The starting design was a 119-residue nanobody (VHH) directed at a nucleoside 2-deoxyribosyltransferase-like protein from Bacteroidota. All complexes were modelled, and the binding outcomes drawn from them were predictions, not measurements. Residues were numbered sequentially along each chain, not by an antibody scheme.

Target sequence: MKTKIYLAGGFKGGWHDIVIEKLGSDFICFNPQKHDLNDVEKYTSWDLYHVEKCDILFGYMSRDNPSGYGLALEIGYAKAMNKLIILVDERSEHDEVFKRYFSICQESANVAFDTLDEAIGYVKSFVI

Starting design: QVQLQESGGGLVQPGGSLRLSCAASGFTFSSYDVSWVRQAPGEGREWVSTILGKDGKTYYADSVKGRFTIARDNVKNTLYLLMDSLKSDDTAVYYCARLDTENPLHTYWGQGTQVTVSS

Structure prediction before any mutation:
Amino acid sequence: MKTKIYLAGGFKGGWHDIVIEKLGSDFICFNPQKHDLNDVEKYTSWDLYHVEKCDILFGYMSRDNPSGYGLALEIGYAKAMNKLIILVDERSEHDEVFKRYFSICQESANVAFDTLDEAIGYVKSFVI
Amino acid sequence: QVQLQESGGGLVQPGGSLRLSCAASGFTFSSYDVSWVRQAPGEGREWVSTILGKDGKTYYADSVKGRFTIARDNVKNTLYLLMDSLKSDDTAVYYCARLDTENPLHTYWGQGTQVTVSS
């Protein structure tokens, strides 16, 4: 059975596809960008269900993400479900106000990285 | 020199139990995240469990949660995997791995130990 990864974070920048391509076929990635649900009740149910079913939550707070509420909610749910939480936070080093408010998410993550490539490398090390 | 050596594999019946060991040397064992990973015949590798260096917290793949327990003895520099309620789907070669959050591409692996659950 392949390791299941939920890709949590904003939809800008195409990062979901980049992470999926670099991780390769050794993983099953749950990509909320691909469900094409526009009803908030439906996509919230889809997203939280897949957080529950993943092995690892891979969270990405990009520098240009205008929000953080969805990611913060998903990190909190993953923590309650005792999932391994890997976080890449590229925004906090450039926004001190955001850094202060996002610190609970940083502290809730189990492993944190400054770049996507570092986090991808760590996850790939689970399977070589 | 970093070295990891797994042992404790063998043949068990469904519902049985087994304890795997991973002897570690050449590094400060307590400082690193350490994992069990398995590979079934003809399949890719599957993450099983991790124990974190910083706080000793443990995490499990859903497929083994409630049945497997990861533990670390920092005095003996040994990682353990206690496997209960074994199923045929648990048949695999089991590897321990030292993960490195500062150099993720420099993960060290043991040679593996075979676990076979009879059908």

The nanobody met the target with both its loops and its framework. In CDR3, Leu99, Thr101, Pro104 and Thr107 lay on or beside the target's C-terminal helix, which carries Gly121, Tyr122, Ser125 and Phe126. Framework Trp109 covered the end of that helix, and Asp33 of CDR1 hydrogen-bonded to target Tyr122. Framework Trp47 rested against target Thr3, Asp55, Ile56, Leu84 and Phe126. Tyr59 of CDR2 lay across target loop residues Asn82, Lys83, Leu84 and Asn110, and framework Asp62 formed a salt bridge with target Lys83.

Each variant carried one binder mutation and was compared with the reference, the best design up to that point.

## Variant 1: Pro104Tyr

Pro104Tyr was assessed in CDR3, and the verdict was a predicted gain in binding. Proline had contacted target Glu118, Gly121 and Tyr122. Tyrosine kept the last two and exchanged Glu118 for Phe113, while binder Thr107 gained a hydrogen bond to the backbone of target Ser125. The larger ring probably suited the aromatic surface of Phe113 and Tyr122, and removing proline may have let the loop settle differently. The mutation was carried forward.

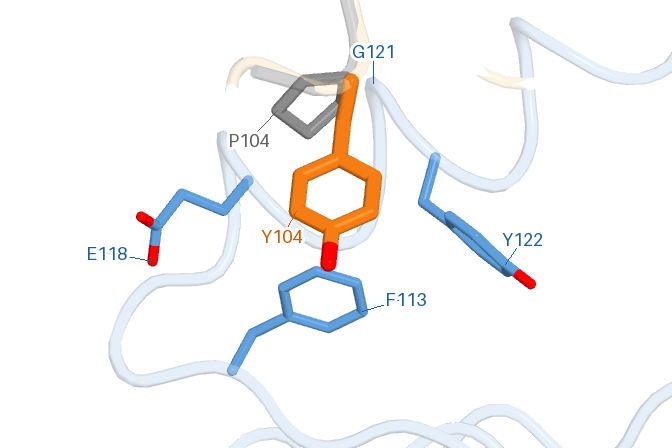
Pro104Tyr is shown with the old side chain in gray, the new one in orange, and target Phe113, Glu118, Gly121 and Tyr122 in blue. These views use one predicted model apiece and draw its polar contacts as dashes; some don't hold up in repeat predictions, and the text doesn't count them.

## Variant 2: Thr58Tyr

Thr58Tyr, in CDR2, made predicted binding stronger. Threonine had formed a backbone hydrogen bond to target Asn82, whereas tyrosine only grazed that residue, so the contacts did not explain the gain. Tyr58 joined Tyr104 in the reference.

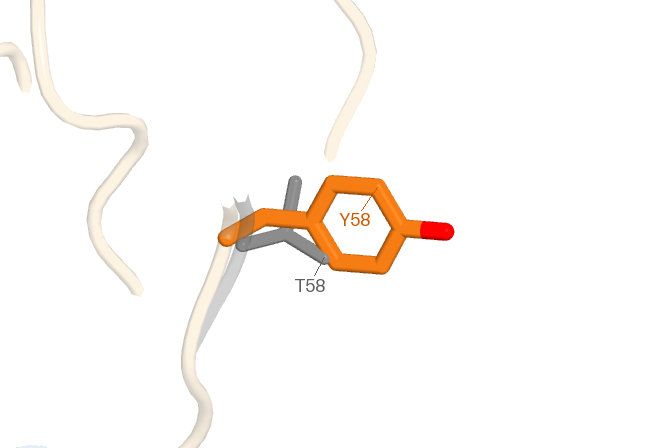
Thr58Tyr is shown with no target residue close enough to be drawn.

## Variant 3: Leu99Phe

The CDR3 mutation Leu99Phe was classed as destabilizing for the modelled interaction. In the reference, leucine lay against target Tyr122, Ser125 and Phe126, and phenylalanine retained only the last two. Although this patch was largely aromatic, a bigger, rigid ring apparently fitted it less well than a branched aliphatic chain. Leu99 was retained.

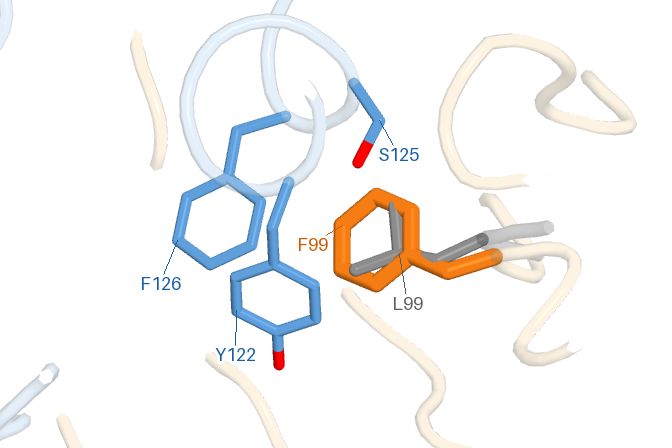
Leu99Phe is shown beside target Tyr122, Ser125 and Phe126.

## Variant 4: Thr107Arg

Carrying Thr107Arg in CDR3, the binder formed a predicted interaction far weaker than that of the reference. Threonine's hydrogen bond to the backbone of target Ser125 disappeared, and arginine found no lasting contact. Arginine can donate hydrogen bonds, but it was probably too long to replace one made at such short range. The mutation was discarded.

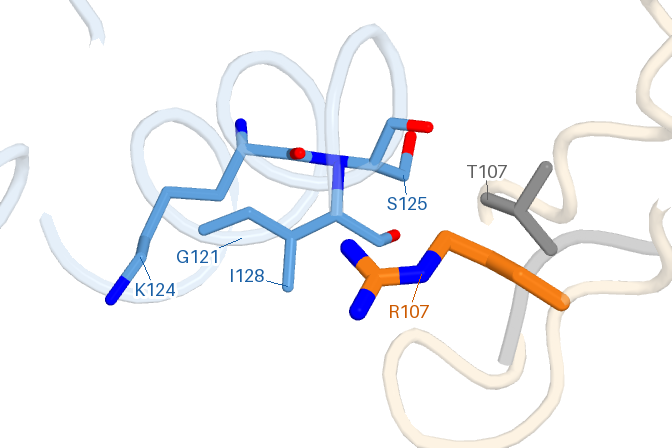
Thr107Arg is shown with target Gly121, Lys124, Ser125 and Ile128.

## Variant 5: Tyr104Pro

When placed in the reference, the reversion Tyr104Pro appeared highly unfavorable to computed binding. Proline still touched target Gly121 and Tyr122 but not Phe113, and binder Thr107 lost its hydrogen bond to target Ser125. A contact gained between binder Thr101 and target Tyr122 did not compensate. This mirrored the first variant, suggesting that tyrosine both supplied aromatic packing and helped position Thr107. Tyr104 stayed.

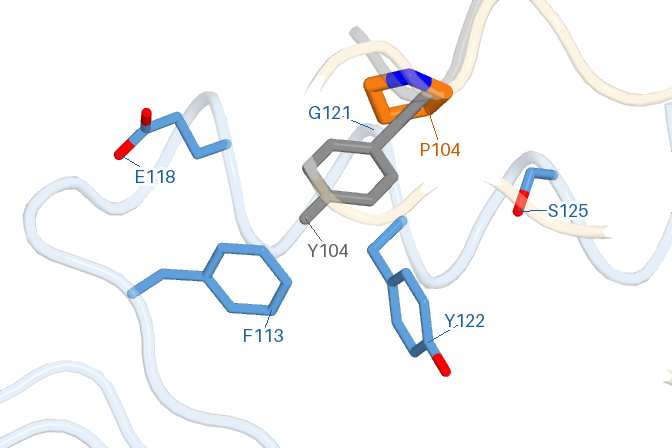
Tyr104Pro is shown with target Phe113, Glu118, Gly121, Tyr122 and Ser125.

## Variant 6: Thr107Pro

Set against the reference, the Thr107Pro variant was predicted to bind far more weakly. Proline rested on target Ser125 and Ile128 but made no hydrogen bond to the Ser125 backbone. With neither a hydroxyl nor a backbone NH, it had no donor to offer, and its ring may also have constrained CDR3. The reference was unchanged.

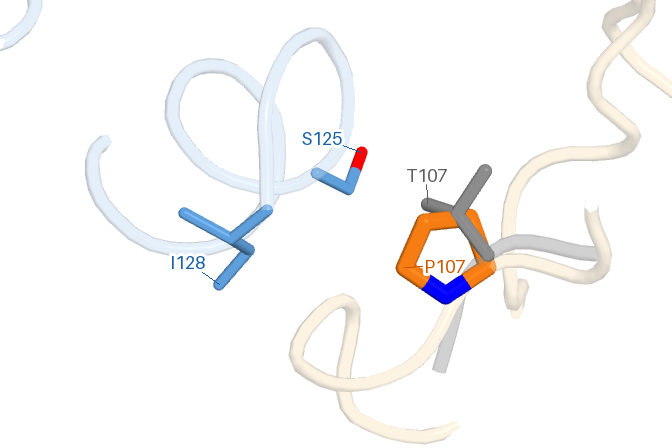
Thr107Pro is shown next to target Ser125 and Ile128.

## Variant 7: Thr107Val

Evaluation of Thr107Val returned a large predicted loss. The variant could not be placed reliably on the target, so its contacts were uncertain. Valine closely matches threonine in shape but has a methyl in place of the hydroxyl, which suggested that the hydroxyl mattered, presumably through the bond to target Ser125. Threonine was kept.

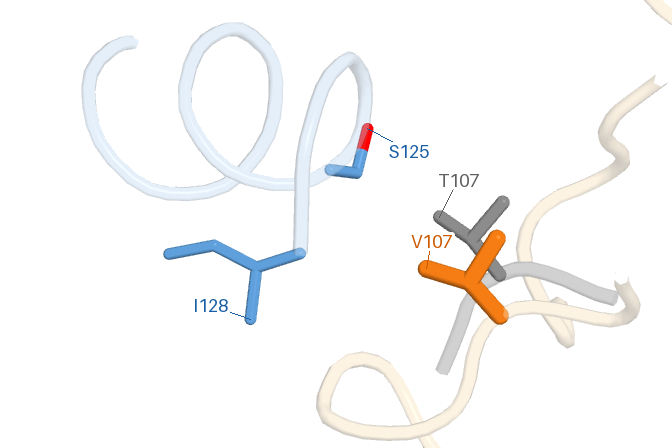
Thr107Val is shown laid onto the earlier design's pose, with target Ser125 and Ile128.

## Variant 8: Asp33Thr

Asp33Thr, in CDR1, made computed binding far weaker. Aspartate had hydrogen-bonded to target Tyr122, and the variant gave no dependable model of the complex. A carboxylate is a good acceptor for a tyrosine hydroxyl, and the shorter, neutral threonine may have been unable to take its place. Asp33 remained.

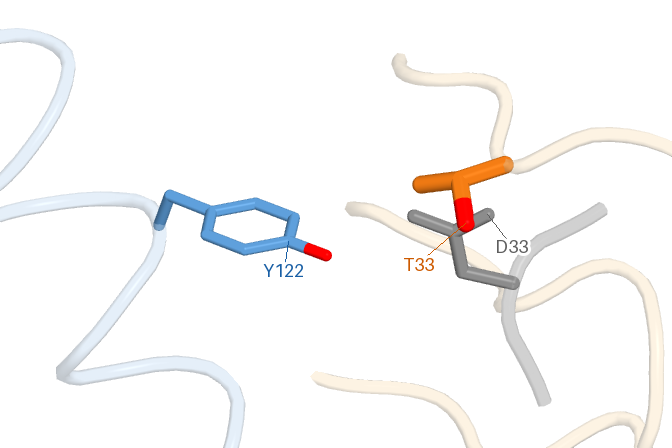
Asp33Thr is shown beside target Tyr122.

## Variant 9: Tyr58His

The CDR2 mutation Tyr58His was classed as roughly neutral for predicted binding. Histidine, like tyrosine, made only glancing contact with target Asn82. Either ring seemed acceptable at this edge of the interface, although the advantage over threonine remained unexplained. The reference kept Tyr58.

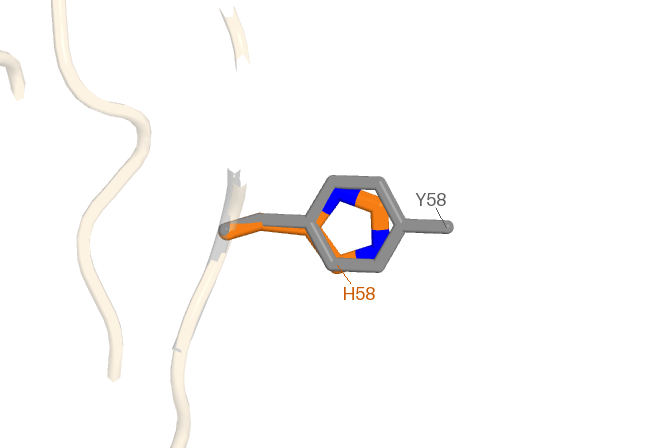
Tyr58His is shown without target residues, none being near enough to draw.

## Variant 10: Tyr59Ser

With Tyr59Ser in CDR2, the binder's modelled interaction was far weaker than that of the reference. Tyrosine had covered target Asn82, Lys83, Leu84 and Asn110 and hydrogen-bonded to Asn110. The serine variant had no well-defined position on the target. Serine removed the ring and drew the hydroxyl back toward the main chain, so this variant alone could not distinguish lost packing from a lost hydrogen bond. It was not adopted.

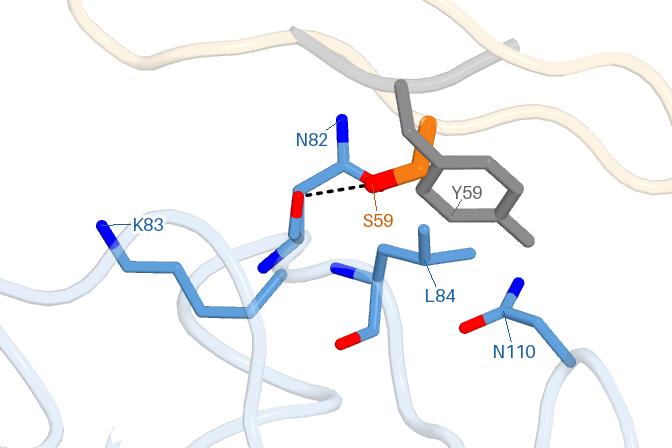
Tyr59Ser is shown with target Asn82, Lys83, Leu84 and Asn110.

## Variant 11: Thr107Met

Introduced into the reference, Thr107Met appeared strongly unfavorable to predicted binding. Methionine lay against target Ser125 and Phe126 without the hydrogen bond to the Ser125 backbone. Binder Leu99 lost contact with those same two residues, and binder Trp109 lost target Val127, although binder Ser63 gained target Met1. The longer side chain may have crowded its neighbors as well as removing a polar anchor. The mutation was dropped.

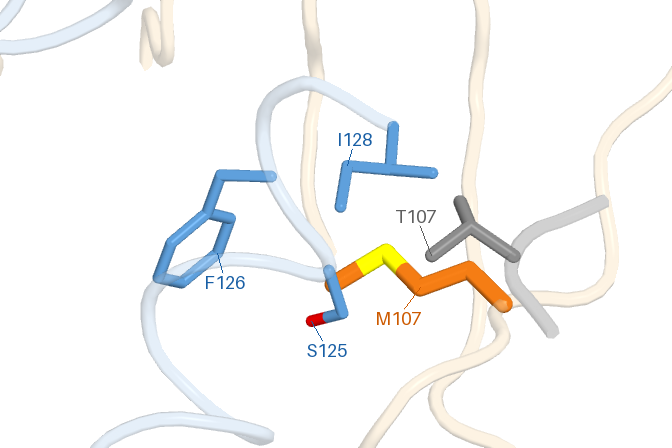
Thr107Met is shown with target Ser125, Phe126 and Ile128.

## Variant 12: Tyr59Phe

Compared with the reference, the Tyr59Phe variant was predicted to bind more tightly. Phenylalanine kept the packing against target Asn82, Lys83, Leu84 and Asn110 but gave up the hydrogen bond to Asn110, and binder Leu99 lost contact with target Ser125. Together with the serine variant, this pointed to the ring as the useful part. The hydroxyl may have cost more to remove from water than its hydrogen bond repaid. Phe59 was carried forward.

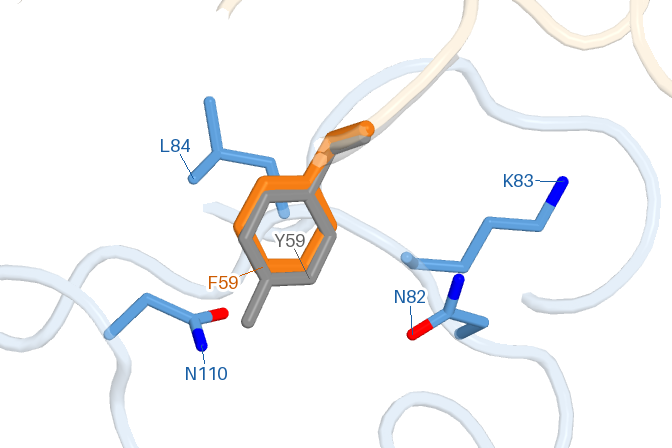
Tyr59Phe is shown against target Asn82, Lys83, Leu84 and Asn110.

## Variant 13: Thr107Leu

Thr107Leu was assessed, and the verdict was a large loss in expected affinity. Leucine touched target Ser125 but did not bond to its backbone. Binder Trp109 lost target Phe126 and binder Asp62 lost target Lys53, while binder Tyr104 gained target Gly121. As with proline and methionine, nonpolar contact seemed a poor substitute for threonine's hydrogen bond. Thr107 was retained.

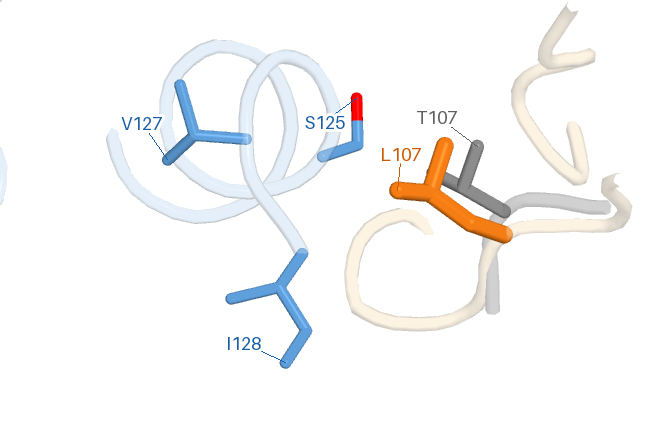
Thr107Leu is shown with target Ser125, Val127 and Ile128.

## Variant 14: Leu99Trp

Leu99Trp made modelled binding far weaker. Tryptophan contacted target Tyr122 and Phe126 just as leucine had, and binder Trp109 even gained a hydrogen bond to the backbone of target Ile128, so the contacts did not account for the loss. Taken with the phenylalanine variant, the result suggested limited room, with a penalty that grew with ring size. Leucine stayed.

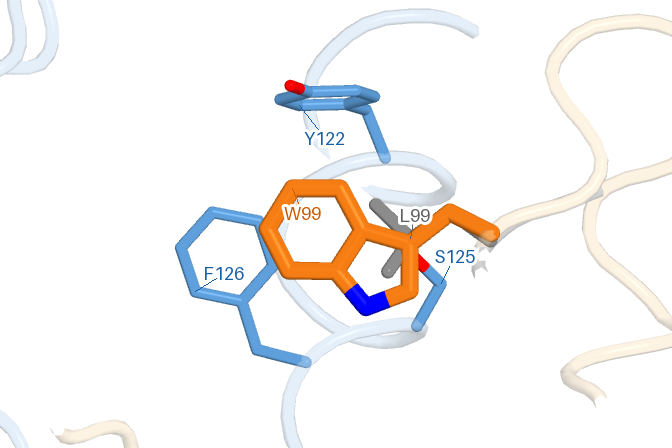
Leu99Trp is shown beside target Tyr122, Ser125 and Phe126.

## Variant 15: Phe59Ala

Phe59Ala was classed as strongly destabilizing for predicted binding. Alanine reached only target Leu84, giving up Asn82, Lys83 and Asn110. Binder Lys54 also lost its hydrogen bond to the backbone of target Asn110, and binder Asp62 lost target Lys53. New contacts from binder Leu52, Leu99 and Tyr104 to target Asn110, Ser125 and Gly121, respectively, did not offset this. The target loops again seemed to need a broad ring, and Phe59 was kept.

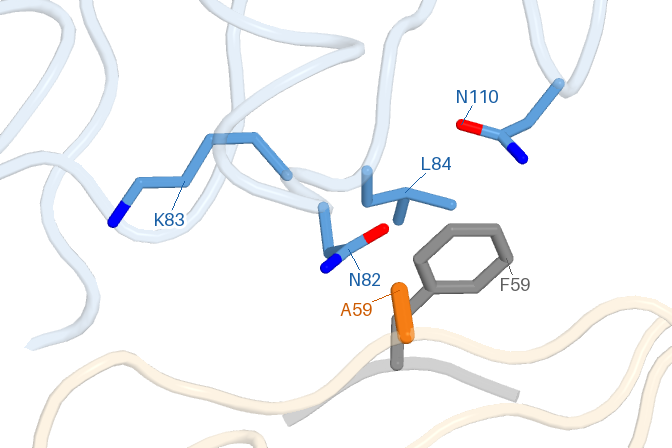
Phe59Ala is shown with target Asn82, Lys83, Leu84 and Asn110.

## Final design and target preferences

The best design combined Pro104Tyr, Thr58Tyr and Tyr59Phe. It was predicted to bind far better than the starting design, and its interface was modelled with confidence.

Final design: QVQLQESGGGLVQPGGSLRLSCAASGFTFSSYDVSWVRQAPGEGREWVSTILGKDGKYFYADSVKGRFTIARDNVKNTLYLLMDSLKSDDTAVYYCARLDTENYLHTYWGQGTQVTVSS

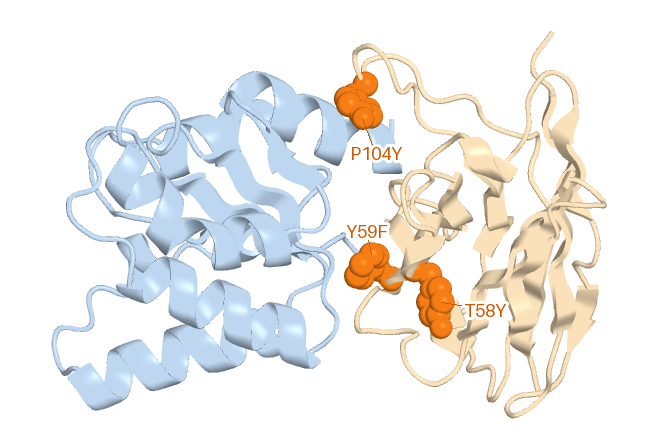
The whole final complex is shown with the target in pale blue, the binder in pale orange, and the side chains that differ from the start as orange spheres.

Around the target's C-terminal helix, the predictions favored a binder with tyrosine at 104 against target Phe113 and Tyr122, and a medium-sized aliphatic leucine at 99 against target Tyr122 and Phe126. They also favored two short polar anchors, binder Asp33 bonded to target Tyr122 and binder Thr107 bonded to the backbone of target Ser125. Over the target loops bearing Asn82, Lys83, Leu84 and Asn110, they favored an aromatic ring at binder position 59, preferably phenylalanine. Tyrosine and histidine served about equally at 58, with little direct contact. Framework Trp47, Asp62 and Trp109 also carried the modelled interface but were never varied.

The predictions argued against bulky rings at binder position 99, small side chains at 59, proline at 104 and threonine at 33. They also went strongly against every replacement tried for Thr107, whether charged, cyclic or hydrophobic.